Design review of a minibinder against a PqqD family protein from Mycoplasmatota

Target sequence: MKIKSDYVIKSIGEDIVVVPVKDEAVRFNGIISLNKTGQFLFKTLQNYDLEEGDLLKIVLDTYDVDEARAKKDIHTFIKKCQKHGLFN

Starting binder: NPPAGKLQPDGEGGDFAHFKMIPIDTPEFVRKMQKIVAKYMRKSKKAGSDADEDAVLQEYLDDIEVLFKEWKKKNPDALDQ

Folding the sequences together gives this model.
């Protein structure tokens, strides 16, 4: 799974938003709001083609977080990306 | 021992990673975003250099920032859920 490159992450005050660019702006009629951890996942998936287990390993190595919580939240994040057509 | 060099996750109570779609069921937001996108596409097609394309992109992102700020001012709690 890899997130399309035609999304720009922008900080607006304390908010982090994802804005579609180029042809993706025509297809995707919205803006995504992320927290800092969501930004980390989004950037990681833009830069690397990963399976869900690979992303989980990266998260557990990066964050002080319970494995069951991280697994659930990563699964939810990936499902939202799939739902909105963000993967290549 | 606390884990050395690890970050603390965002969010209280449950959500490790926040992902919220700004509601497209708000007709005013959708109409304004569509106008911004249409202007961006017109200007991008006319861009004759990489520098012109970068300027068009920056204008688009600035227009989106204005739209987001207007929306958030009218909907201050919308991103809390």
């Amino acid at each position: 799974m890899k997130i399309k490159s035609d999304y720009v992450i922008k900080s607006i005050g304390e908010d982090i938003v994802v804005v579609p660019v180029k042809d993706e702006a025509v297809r995707f009629n919205g803006i995504i709001s992320l927290n800092k951890t969501g930004q980390f996942l989004f950037k990681t998936l833009q830069n690397y083609d990963l399976e869900e287990g690979d992303l989980l390993k990266i998260v557990l190595d990066t964050y002080d977080v319970d494995e069951a919580r991280a697994k659930k939240d990563i699964h939810t994040f990936i499902k939202k990306c799939q739902k909105h057509g963000l993967f290549n | 021992n606390p884990p050395a060099g690890k970050l603390q996750p965002d969010g209280e109570g449950g959500d490790f990673a926040h992902f919220k779609m700004i509601p497209i069921d708000t007709p005013e937001f959708v109409r304004k975003m569509q106008k911004i996108v249409a202007k961006y596409m017109r200007k991008s097609k006319k861009a004759g250099s990489d520098a012109d394309e970068d300027a068009v992109l920056q204008e688009y992102l600035d227009d989106i920032e204005v739209l987001f700020k207007e929306w958030k001012k009218k909907n201050p709690d919308a991103l809390d859920q």

Every structure and effect reported here is computed by a predictive model rather than measured.

1. Benchmarked against the running best, here the starting binder, the F29Q, V37F mutant ranks about equally for predicted binding. Both edits lie in the binder's first helix. Gln29 gives up the packing of Phe29 on target Ile31, and the larger Phe37 trades target Ala25 and Val26 for Asn29. These hydrophobic contacts appear replaceable, and neither edit is kept.

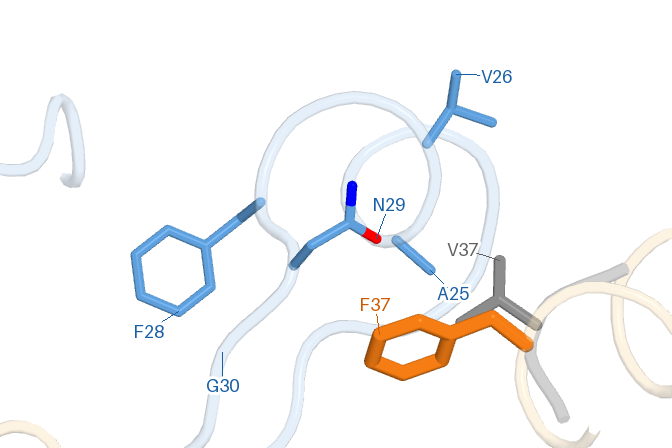
V37F is shown near target Ala25, Val26 and Asn29, with the old side chain gray, the new one orange and target residues blue. Only one of the repeated predictions is pictured each time, with dashes for its possible hydrogen bonds; the text counts only contacts that most of the models share.

2. Judged against the running best, K6N, K20Q and Y60V together confer greatly diminished predicted binding. In the binder's N-terminal loop, Lys6 lies along target Asp61 to Asp64, whereas Asn6 makes only a backbone hydrogen bond with Thr62. Gln20 preserves the strand pairing with target Ser33. In the second helix, Val60 loses both the packing of Tyr60 on target Val19 and Val21 and its hydrogen bond to the Pro20 backbone. The shorter side chains at 6 and 60 are the likelier causes.

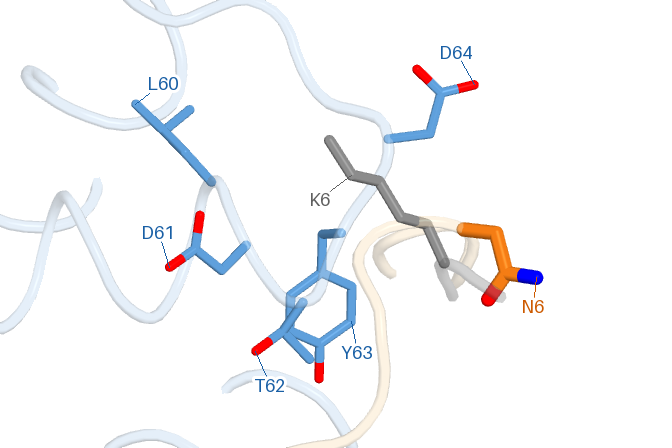
K6N is shown beside target Leu60 to Asp64.

3. Predicted engagement of the target by the A17T, Y60W, E65L mutant wanes. Thr17, in the binder's loop, still packs on target Thr37 and Leu41 and adds a backbone hydrogen bond to Asp73. Trp60 retains the bond to target Pro20 but exchanges Val21 for Ala25. Leu65, in the second helix, stays on target Lys10 and Ile12 without the salt bridge to Lys10. Either the bulkier ring or the missing charge could contribute.

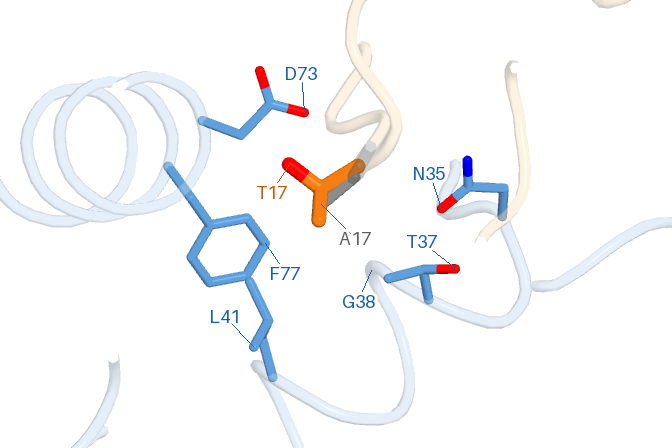
A17T is shown with target Thr37, Leu41 and Asp73.

4. Compared with the running best, the Y60F, I64L, K72R mutant ranks lower for predicted binding. All three are conservative edits in the second helix. Phe60 has no hydroxyl to offer the target Pro20 backbone, and it moves from Val19 toward Ala25. Leu64 keeps target Val19 but loses Ile31, while Arg72 preserves the salt bridge with target Asp15. The fit around target Val19 therefore seems sensitive to small changes in shape and hydrogen bonding.

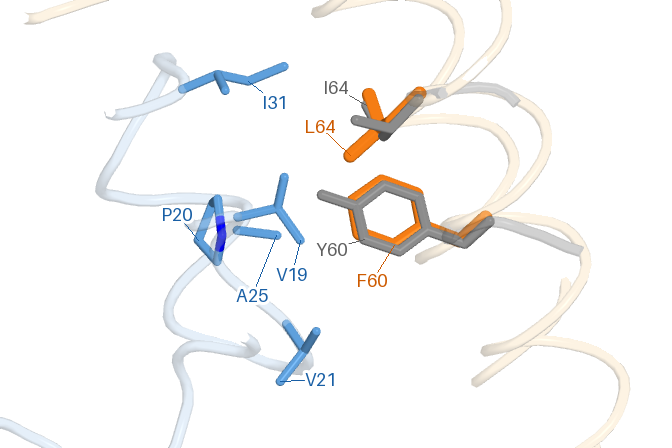
Y60F and I64L are shown with target Val19, Pro20, Val21, Ala25 and Ile31.

5. Set against the running best, F29L and K72Q confer essentially no change in predicted binding. Leu29, like the earlier glutamine, loses touch with target Ile31, and Gln72 replaces the salt bridge to target Asp15 with a hydrogen bond. A neutral polar group seems adequate there. The starting binder remains the running best.

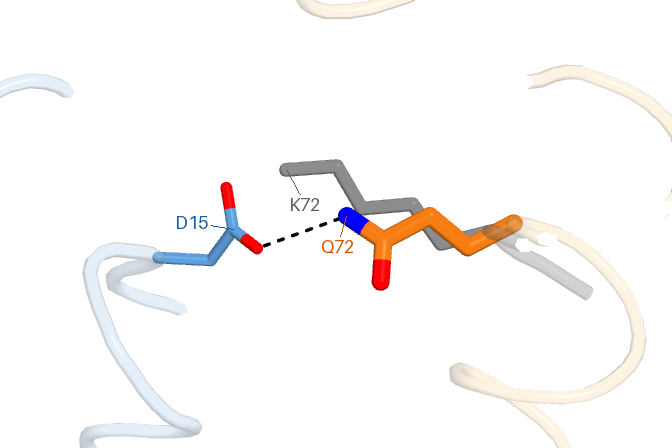
K72Q is shown with target Asp15.

6. Modelled engagement by the P9T, D15N, E65K mutant persists about unchanged. In the binder's loop, Thr9 adds target Tyr63 to the existing Val65 contact, and Asn15 removes a negative charge close to target Asp73. Lys65 loses the salt bridge with target Lys10 but still packs on Ile12. Unless gains and losses cancel, that bridge contributes little. None of these edits is carried forward.

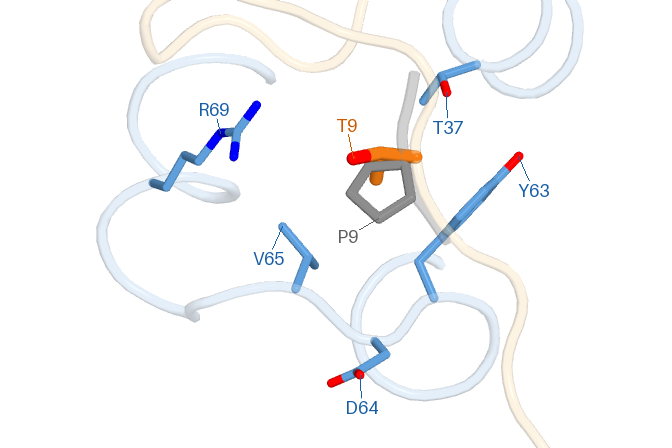
P9T is shown with target Tyr63, Asp64 and Val65.

7. Benchmarked against the running best, the D15Y, I22V, Y40Q mutant ranks higher for predicted binding. Tyr15 removes the like charge near target Asp73 and only grazes Asp64 to Asp66. Gln40, in the first helix, gives up the packing of Tyr40 on target Val21, Lys22 and Ala25, retaining a faint contact with Lys22.

The binder's strand also slips by two residues. Val22 pairs with target Ser33 where Ile22 paired with Ile31, and Lys20 now bonds to target Asn35. Binder Met21 takes over the hydrophobic patch at target Ile32, Leu34 and Phe77, while Phe19 moves toward Thr37 and Asp73. This new register may explain the gain, though no single edit can be credited. The mutant becomes the running best.

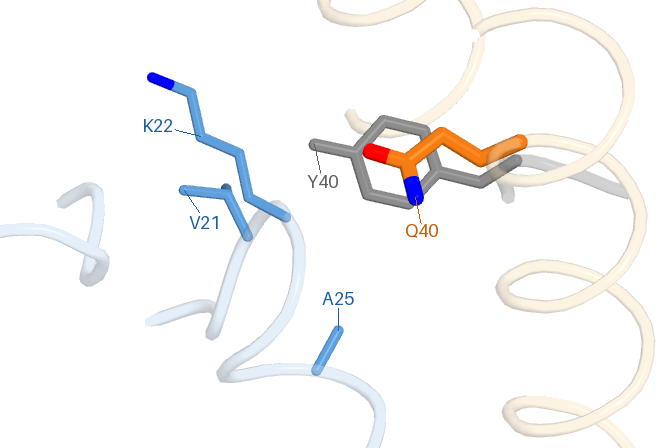
Y40Q is shown with target Val21, Lys22 and Ala25.

8. Judged against the new running best, K20R, M41Q and Y60I confer diminished predicted binding. Arg20 reproduces the contacts of Lys20 with target Asn35, and position 41 of the first helix is peripheral with either side chain. Ile60 loses the contacts with target Val19, Pro20 and Val21, and binder Leu7 also comes away from target Thr62 to Asp64. The loss of Tyr60, shared with three earlier weakened mutants, is the most plausible cause.

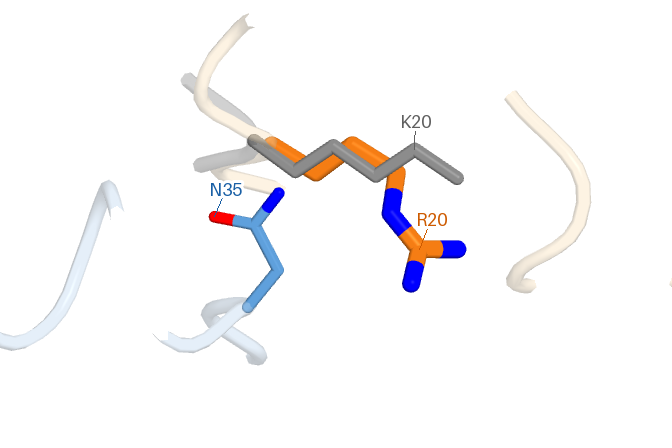
K20R is shown with target Asn35.

9. Predicted engagement by the M41F, E65R mutant holds roughly steady. Phe41 packs on target Val26, where Met41 only brushes Lys22 and Asp23. Arg65 keeps target Ile12 and loses the salt bridge with Lys10. A second tolerated charge reversal suggests that position 65 does not need an acid. Neither edit is kept.

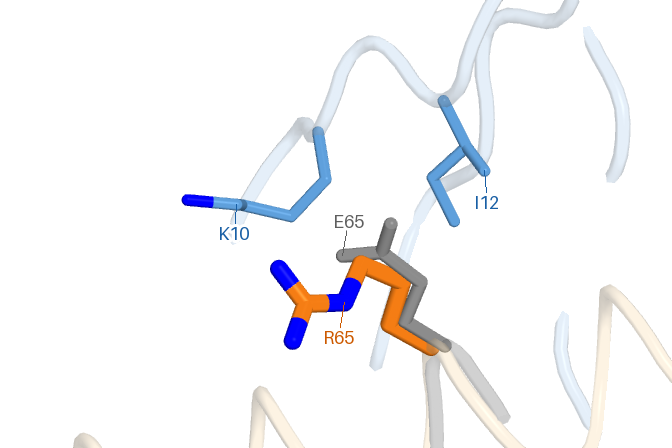
E65R is shown with target Lys10 and Ile12.

10. Compared with the running best, the P2S, M21F mutant ranks about equally for predicted binding. Ser2 drops a marginal contact with target Asp64. On the binder's strand, Phe21 covers the same patch as Met21, comprising target Ile32, Leu34, Phe77, Lys80 and Leu86, and exchanges Cys81 for His84. This site apparently accepts either a flexible or an aromatic hydrophobe. The running best stands.

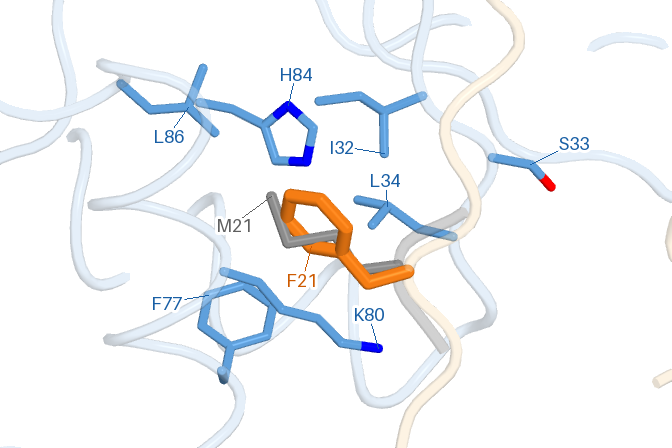
M21F is shown among target Ile32, Leu34, Phe77, Lys80, His84 and Leu86.

11. Set against the running best, L7F, M21K and I64P confer greatly diminished predicted binding, and the binder adopts a different pose. Phe7 loses the backbone hydrogen bonds with target Thr62 and Asp64. Lys21 leaves the hydrophobic patch for target Phe28 and His84, and Pro64 loses target Val19. Burying a charge is costly and proline disrupts helices, so either of those edits could account for the rearrangement.

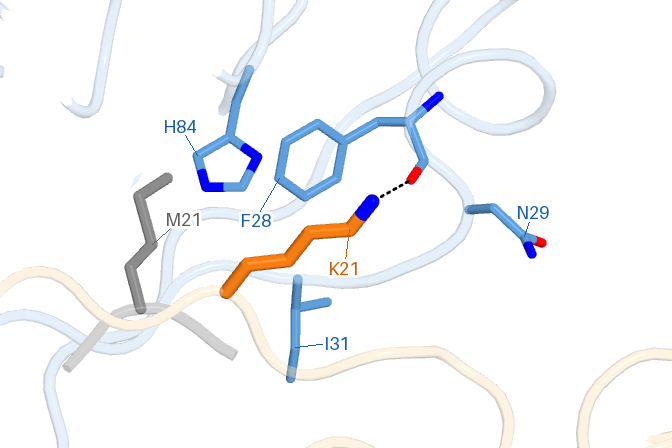
M21K is shown with target Phe28, Asn29, Ile31 and His84, with the old binder overlaid on the new pose.

12. Modelled engagement by the K6L, K20Y, F29Y mutant weakens, and the pose shifts. Leu6 still packs on target Thr62 to Asp64 but lacks the hydrogen bond of Lys6 to the Leu60 backbone. Tyr29 leaves target Gly30 and Ile31. Tyr20 pairs with target Ser33 instead of Asn35, as in the starting register, and binder Met21 loses target Ile32. This backward slip may be what costs the mutant.

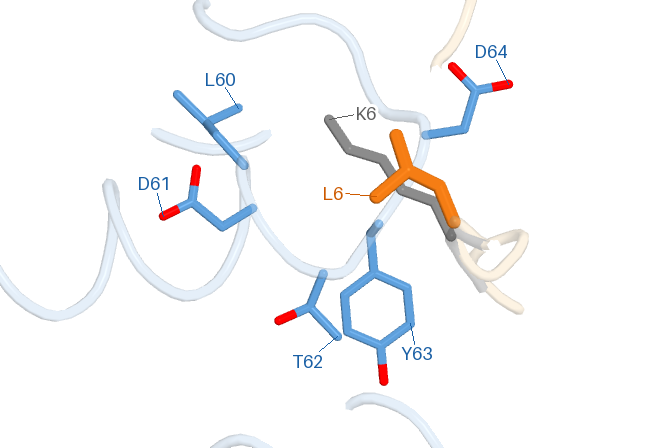
K6L is shown beside target Leu60 to Asp64.

13. Benchmarked against the running best, the F16Y, P23V, M41I mutant ranks about equally for predicted binding. In the loop, Tyr16 makes a backbone hydrogen bond to target Arg69, which Phe16 only skims. Val23, on the strand, adds target Phe28 to its His84 contact, and Ile41 stays marginal, near target Val26. These small additions bring no evident benefit and are not kept.

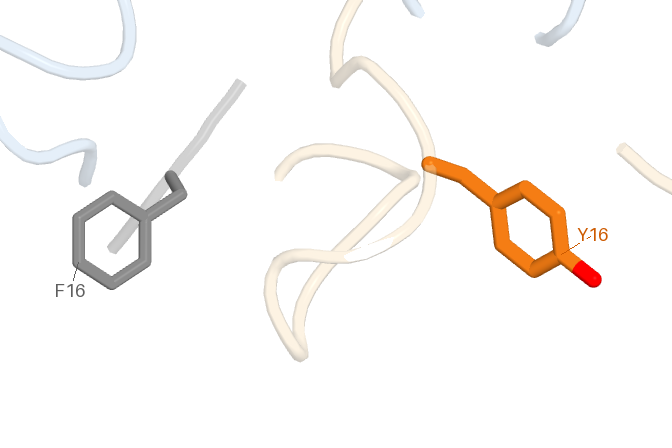
F16Y is shown with the old binder overlaid on the new pose and no target residue near enough to draw.

14. Judged against the running best, F19E and K20Q confer no clear change in predicted binding. Glu19 abandons the packing of Phe19 on target Thr37, Leu41 and Asp73. Gln20 keeps the backbone pairing with target Asn35 and picks up Phe77. The contacts do not explain why losing the ring costs so little, but the result does suggest that K20Q was not the main liability in mutant 2.

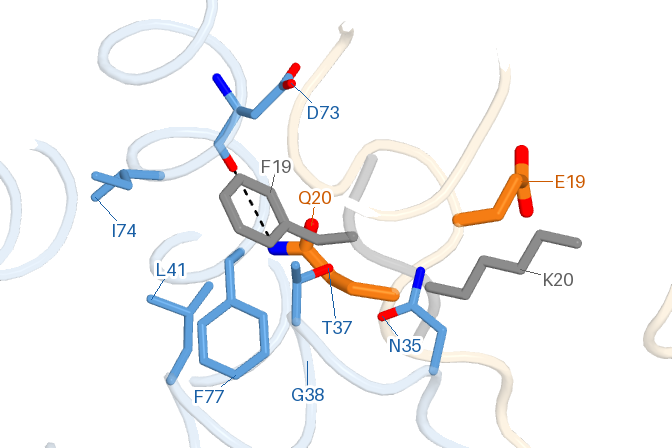
F19E and K20Q are shown with target Asn35, Thr37, Leu41, Asp73 and Phe77.

15. Predicted engagement by the F16A, V22K mutant persists about unchanged. Ala16 makes the same backbone hydrogen bond to target Arg69 as the earlier tyrosine, and Lys22 keeps the backbone pairing with target Ser33. Both contacts use the main chain, which probably explains the tolerance for such different side chains. Mutant 7 remains the running best.

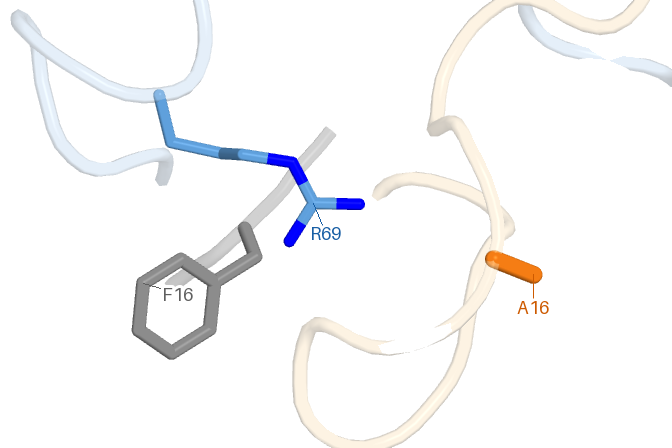
F16A is shown with target Arg69, with the old binder overlaid on the new pose.

16. Compared with the running best, the A17R, V22I mutant ranks higher for predicted binding. Ala17 has only a glancing contact with target Asp73, whereas Arg17 forms a backbone hydrogen bond to Thr37. Ile22 restores the starting residue but keeps the new pairing with target Ser33. Binder His18 gains a hydrogen bond to target Asp73, while Leu7 loses its backbone bonds with Thr62 and Asp64. The arginine makes no salt bridge, so the gain may come from a better seated loop. Both edits are carried forward.

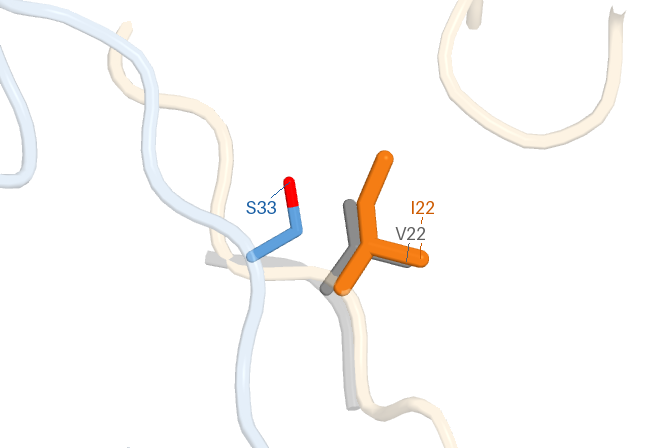
V22I is shown with target Ser33.

17. Set against this running best, E12Y, Y15F and L61D confer diminished predicted binding. Tyr12 loses the contact of Glu12 with target Lys36, and Phe15 stays peripheral. In the second helix, Asp61 trades the packing of Leu61 on target Val8 and Val19 for a salt bridge with Lys10. Binder Phe16 also leaves target Thr37, Leu41 and Val59. The new charge pair apparently does not repay the lost packing.

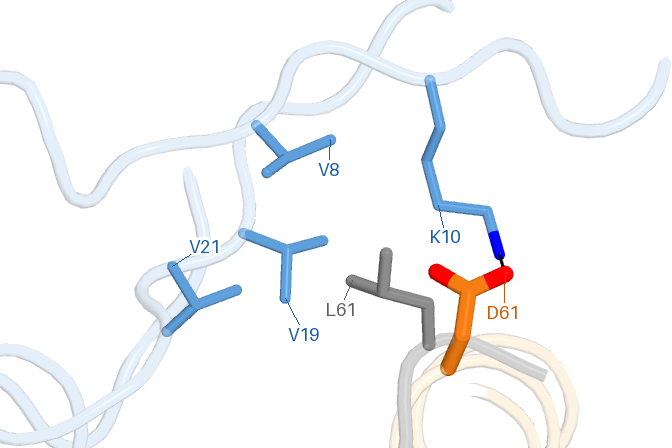
L61D is shown with target Val8, Lys10, Val19 and Val21.

18. Modelled engagement by the G14E, I24A, L57F mutant falls sharply, and the pose shifts. Ala24 loses both the packing and the backbone pairing of Ile24 with target Ile31. Glu14 puts an acid on a flexible loop position, in faint contact with target Asn35 and Asp73, and binder Arg17 and His18 lose their hydrogen bonds to target Thr37, Asn35 and Asp73. Phe57 keeps target Val21. A loosened strand end or a displaced loop is the likelier cause.

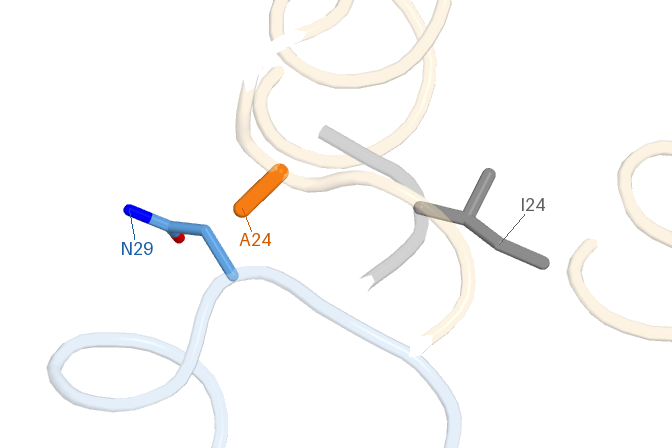
I24A is shown with target Asn29, with the old binder overlaid on the new pose.

The best design overall is mutant 16, which differs from the start by D15Y, A17R and Y40Q. It ranks far higher than the start for predicted binding, and its interface is modelled with confidence.

Final binder: NPPAGKLQPDGEGGYFRHFKMIPIDTPEFVRKMQKIVAKQMRKSKKAGSDADEDAVLQEYLDDIEVLFKEWKKKNPDALDQ

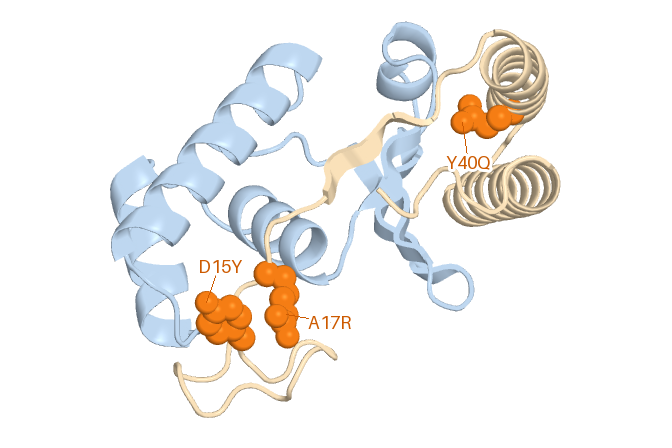
The final complex is shown with the target pale blue, the binder pale orange and the side chains that differ from the start as orange spheres.

The predictions favor a binder strand paired along the target's edge, with binder residues 20, 22 and 24 opposite target Asn35, Ser33 and Ile31. Position 22 tolerates varied side chains, while 24 is best left as isoleucine. Position 21 suits a large hydrophobe, methionine or phenylalanine, against target Ile32, Leu34 and Phe77. In the preceding loop, the favored design has Tyr15 in place of an acid, and Arg17 and His18 hydrogen bonded to target Thr37, Asn35 and Asp73.

On the second helix, the predictions favor Tyr60, whose ring covers target Val19 and Val21 while it bonds to the Pro20 backbone, supported by aliphatic Leu61 and Ile64. Every mutant replacing Tyr60 ranks lower, although each carries other edits too. Binder positions 29, 41, 65 and 72 are more forgiving, and the salt bridges to target Lys10 and Asp15 appear optional. With the same caution about combined edits, the changes to avoid are a charge at 21 or 61, proline in the second helix, a truncated side chain at 24, an acid at 14, and anything that returns the strand to its starting register.